The starting design was a 115-residue nanobody set against an acylphosphatase from Gordonia sp., using its three CDRs and part of its framework.

Target sequence: MSATQQRLTAWVHGHVQGVGFRWWTRSRALELGLVGYAANQADGRVLVVAEGPRADLDQLVDWLRNGNTPGQVTLVVDDFSVARRDLQGFHER

Starting nanobody: QVQLVESGGGLVQAGGSLRLSCAASGFTLSIADAAWYRQAPGKEREWVAAITKDGDIIKYADSVKGRFTISRDNAKNTVYLQMNSLKPEDTAVYYCYVHRHGGYWGQGTQVTVSA

In silico complex, binder last:
């Protein structure tokens, strides 16, 4: 078995659309070597899906909550599950 | 200590052009994605343009597409914003923003476009 990989699903609430939030999420995720995507949702949230080692995913969640991001994050609801390994790179969607 | 210093702002008539510069010190821009934001009086700071560290992906806000060009010169540790066909609604303080481990803002440079 290779090193344990997990899947983060995070729902980011706040003023997070139209402010470049997905762009900077991609920047942070690539720094951490994570794969996945950040996607605008019709209800104004951003969905972040990422896969990688739990420690790196925890750093991404910390950045989503506490980073010096453009816009304003008011709440992050995160969930961890078994990696599906069906993702490549990190993209805005 | 990271510092970002914007310059090149000023007063210009509608239809004119300005070139903004964001010079970094204490920090190597070649390893960071960068962007320009702007904030008009009484409004929230809005995204204008962004460029990846490699320069391979560039995005613009719809309101500036075709008029503004973001670029970088990593040898000079500087990011630029060329602003053409300026309109009064472009009047704002323009800020440089870079990301590496965390986010860093510059002090801003005022751009005023008169009718």
């Amino acid at each position: 078995m290779s090193a344990t990989q997990q899947r983060l699903t995070a729902w980011v609430h706040g003023h997070v659309q139209g402010v470049g939030f997905r762009w900077w999420t991609r920047s942070r995720a690539l720094e951490l070597g994570l794969v996945g995507y950040a996607a605008n949702q019709a209800d104004g949230r951003v969905l972040v899906v990422a896969e990688g080692p739990r420690a790196d995913l925890d750093q991404l969640v910390d950045w989503l909550r506490n980073g010096n991001t453009p816009g304003q994050v008011t709440l992050v609801v995160d969930d961890f599950s078994v990696a599906r390994r069906d993702l490549q790179g990190f993209h805005e969607r | 200590q990271v510092q970002l210093v914007e310059s090149g702002g000023g007063l210009v008539q509608a239809g004119g052009s300005l070139r903004l510069s964001c010079a970094a010190s204490g920090f190597t821009l070649s390893i960071a994605d960068a962007a320009w934001y702007r904030q008009a009086p009484g409004k929230e700071r809005e995204w204008v343009a962004a460029i990846t560290k490699d320069g391979d992906i560039i995005k613009y806000a719809d309101s500036v597409k075709g008029r503004f060009t973001i670029s970088r010169d990593n040898a000079k540790n500087t990011v630029y914003l060329q602003m053409n066909s300026l309109k009064p609604e472009d009047t704002a303080v323009y800020y440089c923003y870079v990301h590496r481990h965390g986010g860093y803002w510059g002090q801003g440079t005022q751009v005023t476009v008169s009718a």

Numbering runs sequentially along each chain, with no antibody scheme. The interface centred on two tryptophans in a target helix: CDR2 covered Trp23, while binder residues Asp33, Ala35, Tyr37, Tyr97 and His99 surrounded Trp24. CDR3 also reached the target's Glu31, Trp63 and Asn68–Pro70 loop. All structures and binding effects here came from computation rather than measurement.

## Design 1: G102S

Relative to the starting design, G102S strengthened the predicted association. Gly102 in CDR3 had no steady contact, whereas serine hydrogen-bonded to the target's Gly67 backbone, plausibly anchoring the loop. Nearby, the binder's His99 traded its hydrogen bond with target Glu31 for bonds to Ser27 and Trp63. This became the working design.

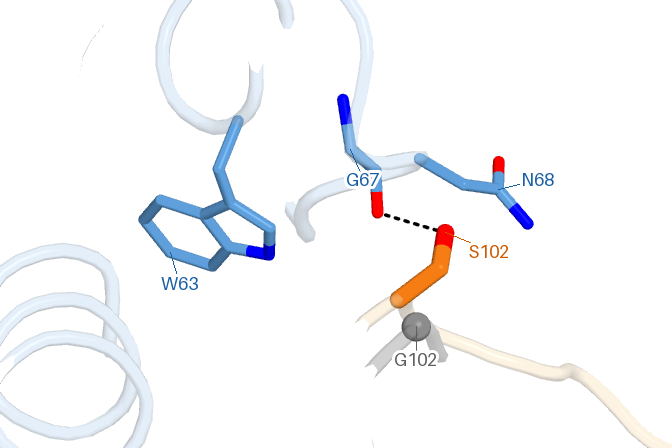
G102S near target Trp63, Gly67 and Asn68, with the old side chain gray, the new one orange and target residues blue. Throughout, dashed lines are the polar contacts of just the one model drawn; the discussion ignores those that don't recur across predictions.

## Design 2: Y97W

Under Y97W, the modelled interaction was strongly disfavoured. Tyr97 in CDR3 had rested against target Trp24 and Pro70 and hydrogen-bonded to the Asn68 backbone. Tryptophan gave no reliable pose, perhaps because its larger ring did not fit.

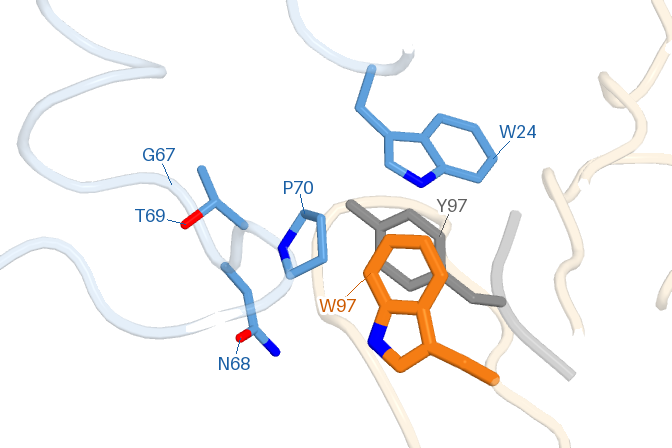
Y97W beside target Trp24 and the Gly67–Pro70 loop.

## Design 3: Y97A

The thing to know about Y97A is that it greatly weakened predicted binding. Alanine offers neither tyrosine's ring nor its hydroxyl, and the binder could not be placed with confidence. Both enlarging and shrinking this side chain had cost heavily, suggesting a close fit.

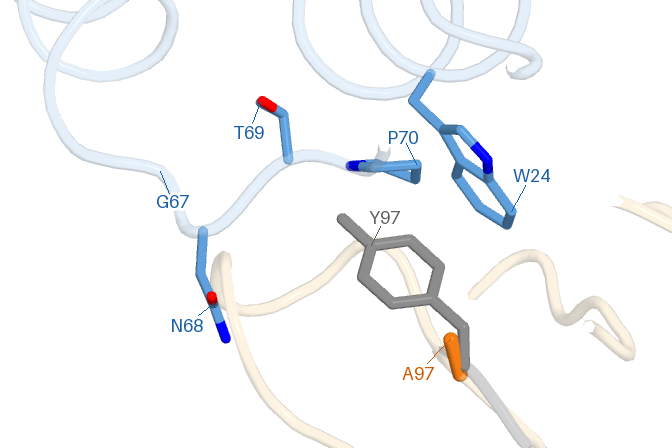
Y97A laid onto the earlier pose, near target Trp24, Asn68 and Pro70.

## Design 4: D33Y and A34I

The calculations indicated that D33Y with A34I strongly disfavoured complex formation. In CDR1, Asp33 had touched target Trp24 and hydrogen-bonded to Ser27, while Ala34 only grazed Trp24. No dependable pose emerged, and either swap could have been responsible.

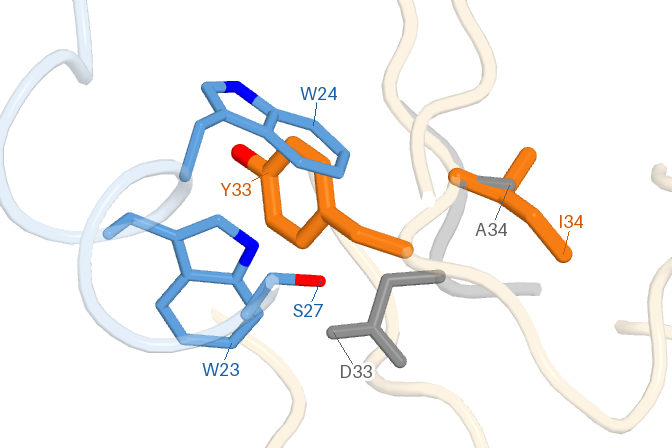
D33Y and A34I laid onto the earlier pose, near target Trp23, Trp24 and Ser27.

## Design 5: T52Y

Carrying T52Y, the nanobody was predicted to bind far more weakly than the working design. Thr52 in CDR2 had lain against target Trp23. The pose became uncertain with tyrosine, possibly for lack of room for another ring.

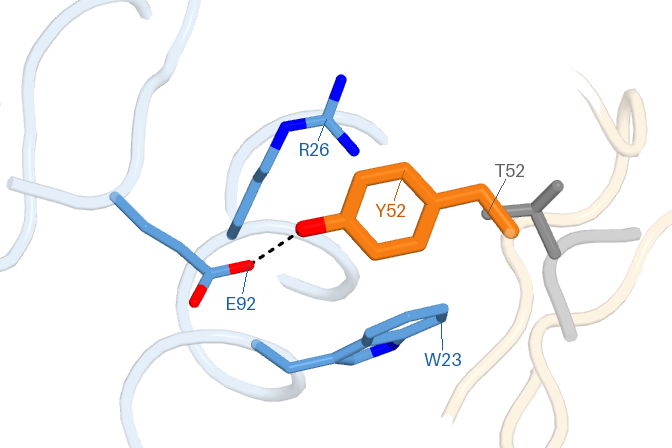
T52Y near target Trp23, Arg26 and Glu92.

## Design 6: I57Q

The computed binding outlook for I57Q was about neutral. Glutamine leaned on target Trp23 as isoleucine had, suggesting that this CDR2 position tolerated a polar side chain that preserved the contact. Ile57 stayed.

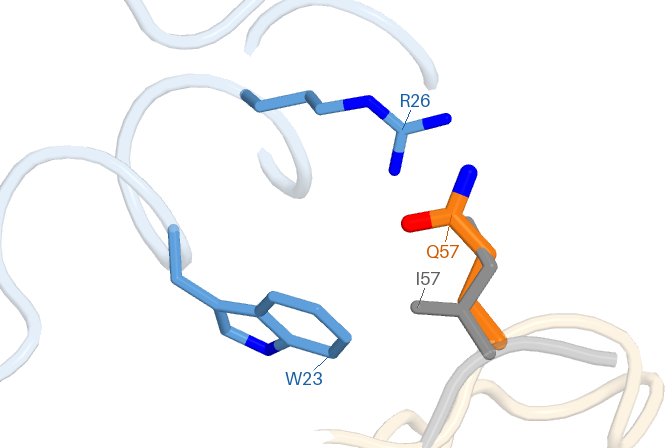
I57Q near target Trp23 and Arg26.

## Design 7: K59F

Relative to the working design, K59F sharply weakened the predicted association. Lys59 in CDR2 had lain along target Trp23 and formed a salt bridge with Glu92. Phenylalanine cannot supply that charge pair, and no convincing pose was found.

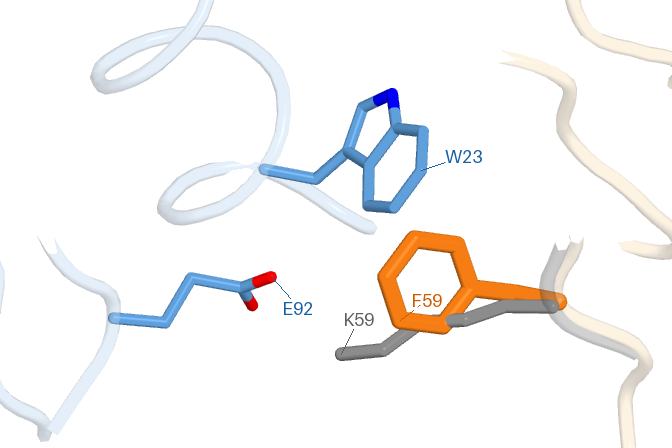
K59F laid onto the earlier pose, near target Trp23 and Glu92.

## Design 8: A34V and Y97S

With A34V and Y97S, the computed interaction was heavily disfavoured, and the pose was unresolved. Serine removed the ring that had met target Trp24 and Pro70. Given Y97A, that might have sufficed, but valine's effect was not isolated.

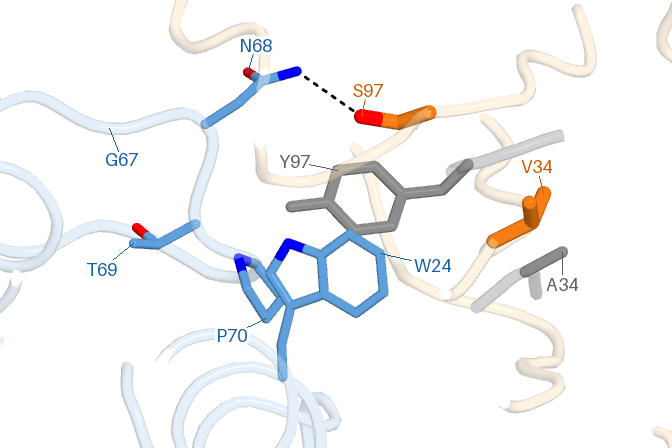
Y97S and A34V near target Trp24 and the Gly67–Pro70 loop.

## Design 9: H99Q

H99Q turned out to strengthen the predicted interaction. Like histidine, glutamine nestled against target Trp24, Arg28 and Trp63 and hydrogen-bonded to Trp63, but it bonded to Glu31 in place of Ser27. The binder's Arg100 also gained a salt bridge with Glu31. A flexible amide may have suited this partly polar patch, and the swap was kept.

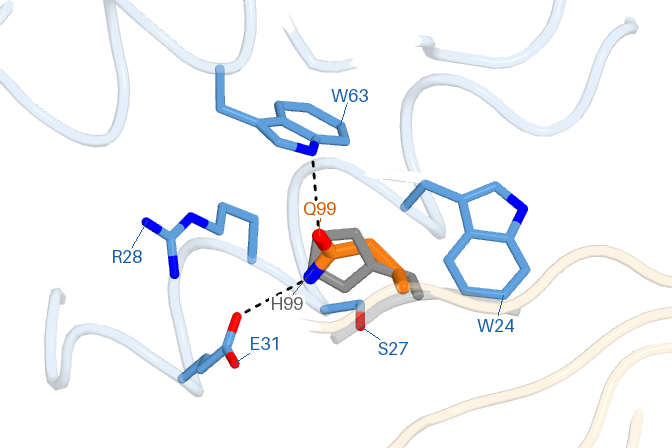
H99Q among target Trp24, Ser27, Arg28, Glu31 and Trp63.

## Design 10: A35I and K59R

Modelling indicated that A35I with K59R strongly disfavoured the complex, leaving no trustworthy pose. Ala35 in CDR1 had sat against target Trp24, where isoleucine might crowd. Arginine kept Lys59's charge but changed its shape. Their effects could not be separated.

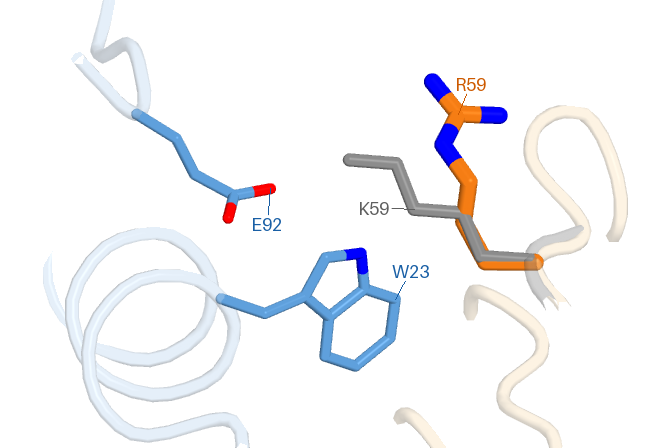
K59R laid onto the earlier pose, near target Trp23 and Glu92.

## Design 11: K59A

With K59A, the nanobody was expected to be a much weaker binder, and its placement was unclear. Alanine lacks both the chain that covered target Trp23 and the charge that paired with Glu92. Alongside K59F, this suggested that lysine's reach and charge mattered.

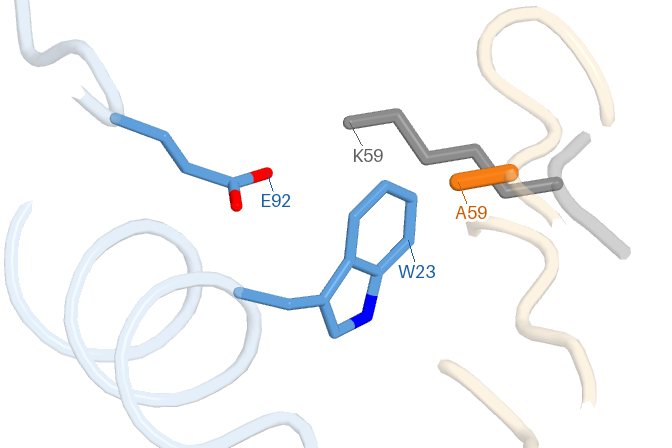
K59A near target Trp23 and Glu92.

## Design 12: D33G

The predicted binding outlook for D33G was strongly negative, with no settled pose. Asp33 had been touching target Trp23 and Trp24 and hydrogen-bonding to Ser27. Glycine removed that side chain and may also have loosened CDR1.

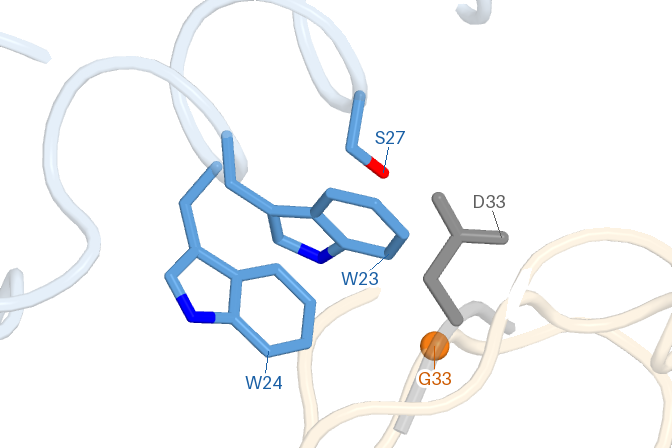
D33G near target Trp23, Trp24 and Ser27.

## Design 13: A50G and T52D

Against the working design, A50G with T52D strengthened the modelled association. Both CDR2 positions drew back to only slight contact with target Trp23, while the binder's framework Trp47 gained contact with Gly20 and Trp23, and Tyr37 with Val19. Binder Gln99 lost its hydrogen bonds to Glu31 and Trp63. The pair may have let the framework settle closer, though neither swap can be credited alone. Both were carried forward.

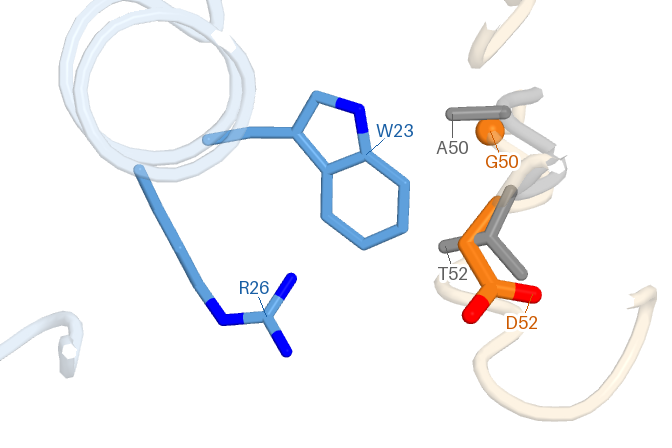
T52D and A50G near target Trp23 and Arg26.

## Design 14: Y97N

Under Y97N, the predicted interaction was disfavoured. Asparagine still touched target Trp24 but lost Pro70 and the Asn68 backbone bond, again suggesting that tyrosine's size mattered. The binder's Asp33 and Asp52 gained salt bridges with target Arg26, while Lys59 lost its bridge to Glu92.

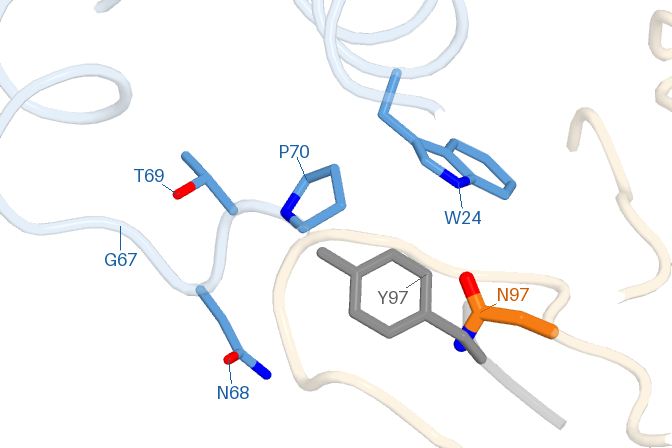
Y97N beside target Trp24 and the Gly67–Pro70 loop.

## Design 15: Q99F

What stood out about Q99F was that it weakened computed binding. Phenylalanine touched target Trp24, Ser27, Arg28, Glu31 and Trp63, but could not make the hydrogen bond Gln99 now had with Ser27. The binder's Ser102 also lost its bond to Gly67. Broader contact apparently did not replace polar pairing.

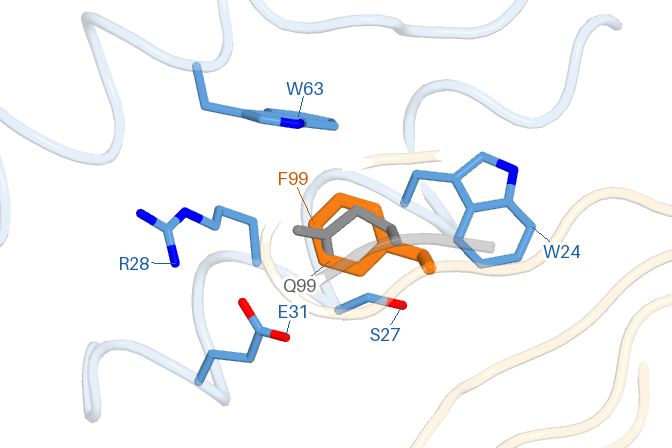
Q99F among target Trp24, Ser27, Arg28, Glu31 and Trp63.

## Design 16: G103L

The calculations indicated that G103L favoured complex formation. Gly103 in CDR3 had offered only backbone bonds, to target Gly67 and Asn68. Leucine kept the latter and settled against Trp24, Asn68 and Thr69, probably filling spare space. Binder Gln99 gained a bond to the Trp24 backbone, while Tyr97 lost its bond to Asn68. Leu103 joined the working design.

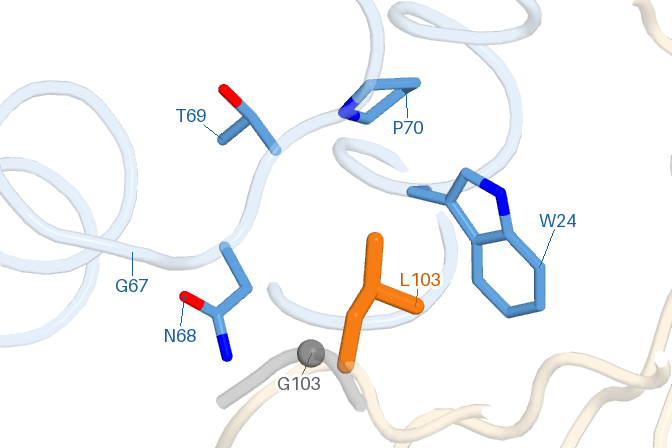
G103L beside target Trp24, Asn68 and Thr69.

## Design 17: R100L

Carrying R100L, the nanobody was predicted to bind far more weakly. Arg100 in CDR3 by now only brushed target Glu31, as did leucine. The binder's Gln99 lost its Trp24 backbone bond and its Arg28 contact, but the local contacts did not explain so large a drop.

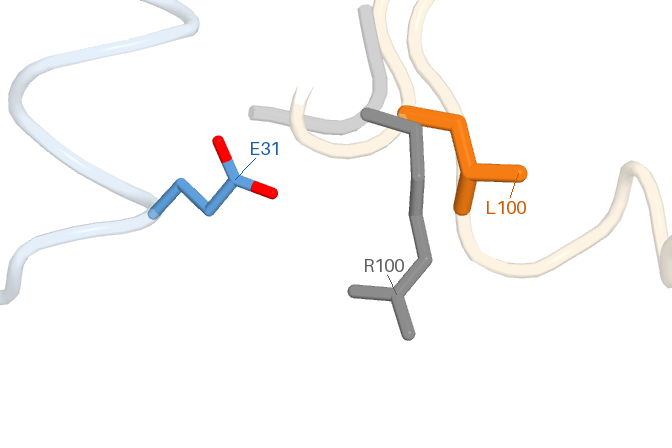
R100L near target Glu31.

## Design 18: R100I

For R100I, the modelled binding outlook was roughly neutral. Isoleucine also just skimmed target Glu31, and the binder's His101 gained a hydrogen bond to Arg28. Lost charge alone was therefore unlikely to explain the leucine result. Arg100 stayed.

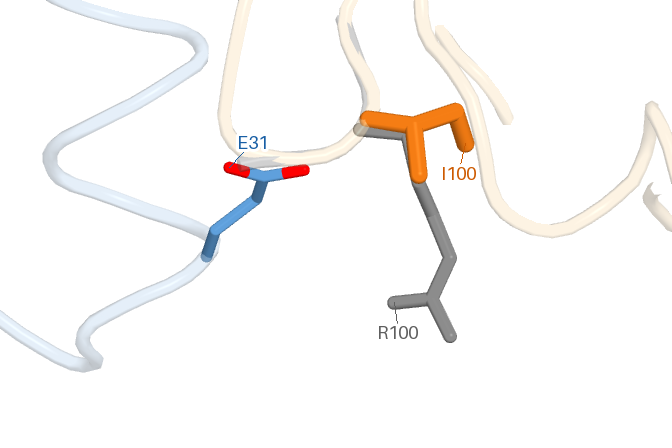
R100I near target Glu31.

## Design 19: L103Y

Relative to the working design, L103Y greatly weakened the predicted association. Tyrosine kept contact with target Asn68 but lost its backbone hydrogen bond there, along with Trp24 and Thr69. Binder Gln99 lost its Trp24 backbone bond too. The ring seemingly could not occupy leucine's niche.

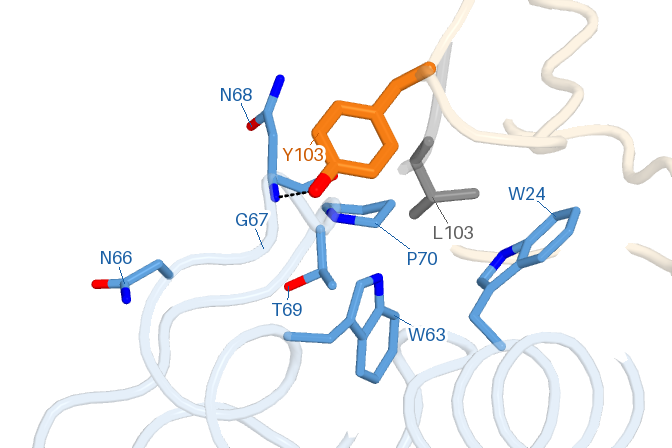
L103Y near target Trp24, Trp63 and the Asn66–Pro70 stretch.

## What the predictions favour

The best design combined A50G, T52D, H99Q, G102S and G103L. It was predicted to bind far better than the start, with a confidently modelled interface.

Final nanobody: QVQLVESGGGLVQAGGSLRLSCAASGFTLSIADAAWYRQAPGKEREWVAGIDKDGDIIKYADSVKGRFTISRDNAKNTVYLQMNSLKPEDTAVYYCYVQRHSLYWGQGTQVTVSA

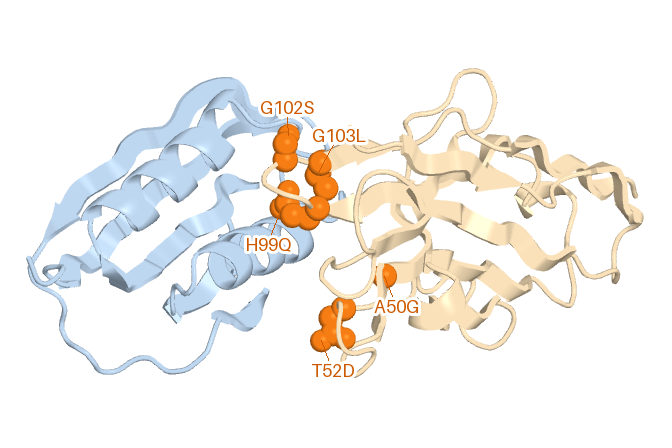
The final complex, with the target pale blue, the binder pale orange and side chains that differ from the start as orange spheres.

The predictions favour enclosing the target's Trp23 and Trp24 with closely fitted side chains. Around Trp24, that means tyrosine at binder position 97, leucine at 103 and a polar residue at 99, where glutamine did best. Binder Ala35 and Tyr37 completed that cluster, though neither was tested alone. Asp33 and Ser102 suited the polar edges, near target Ser27 and Gly67 respectively.

At target Trp23, the predictions favour the binder's Lys59 reaching to Glu92, the Gly50–Asp52 pair with Trp47 in contact, and either isoleucine or glutamine at 57.

They argue against tyrosine at binder position 52 or 103, phenylalanine at 59 or 99, stripping the side chain from 33 or 59, and resizing Tyr97. Leucine at 100 is also best avoided, although isoleucine was tolerated. Every swap that introduced a new aromatic ring lowered predicted binding, so shape appears to matter more here than bulk.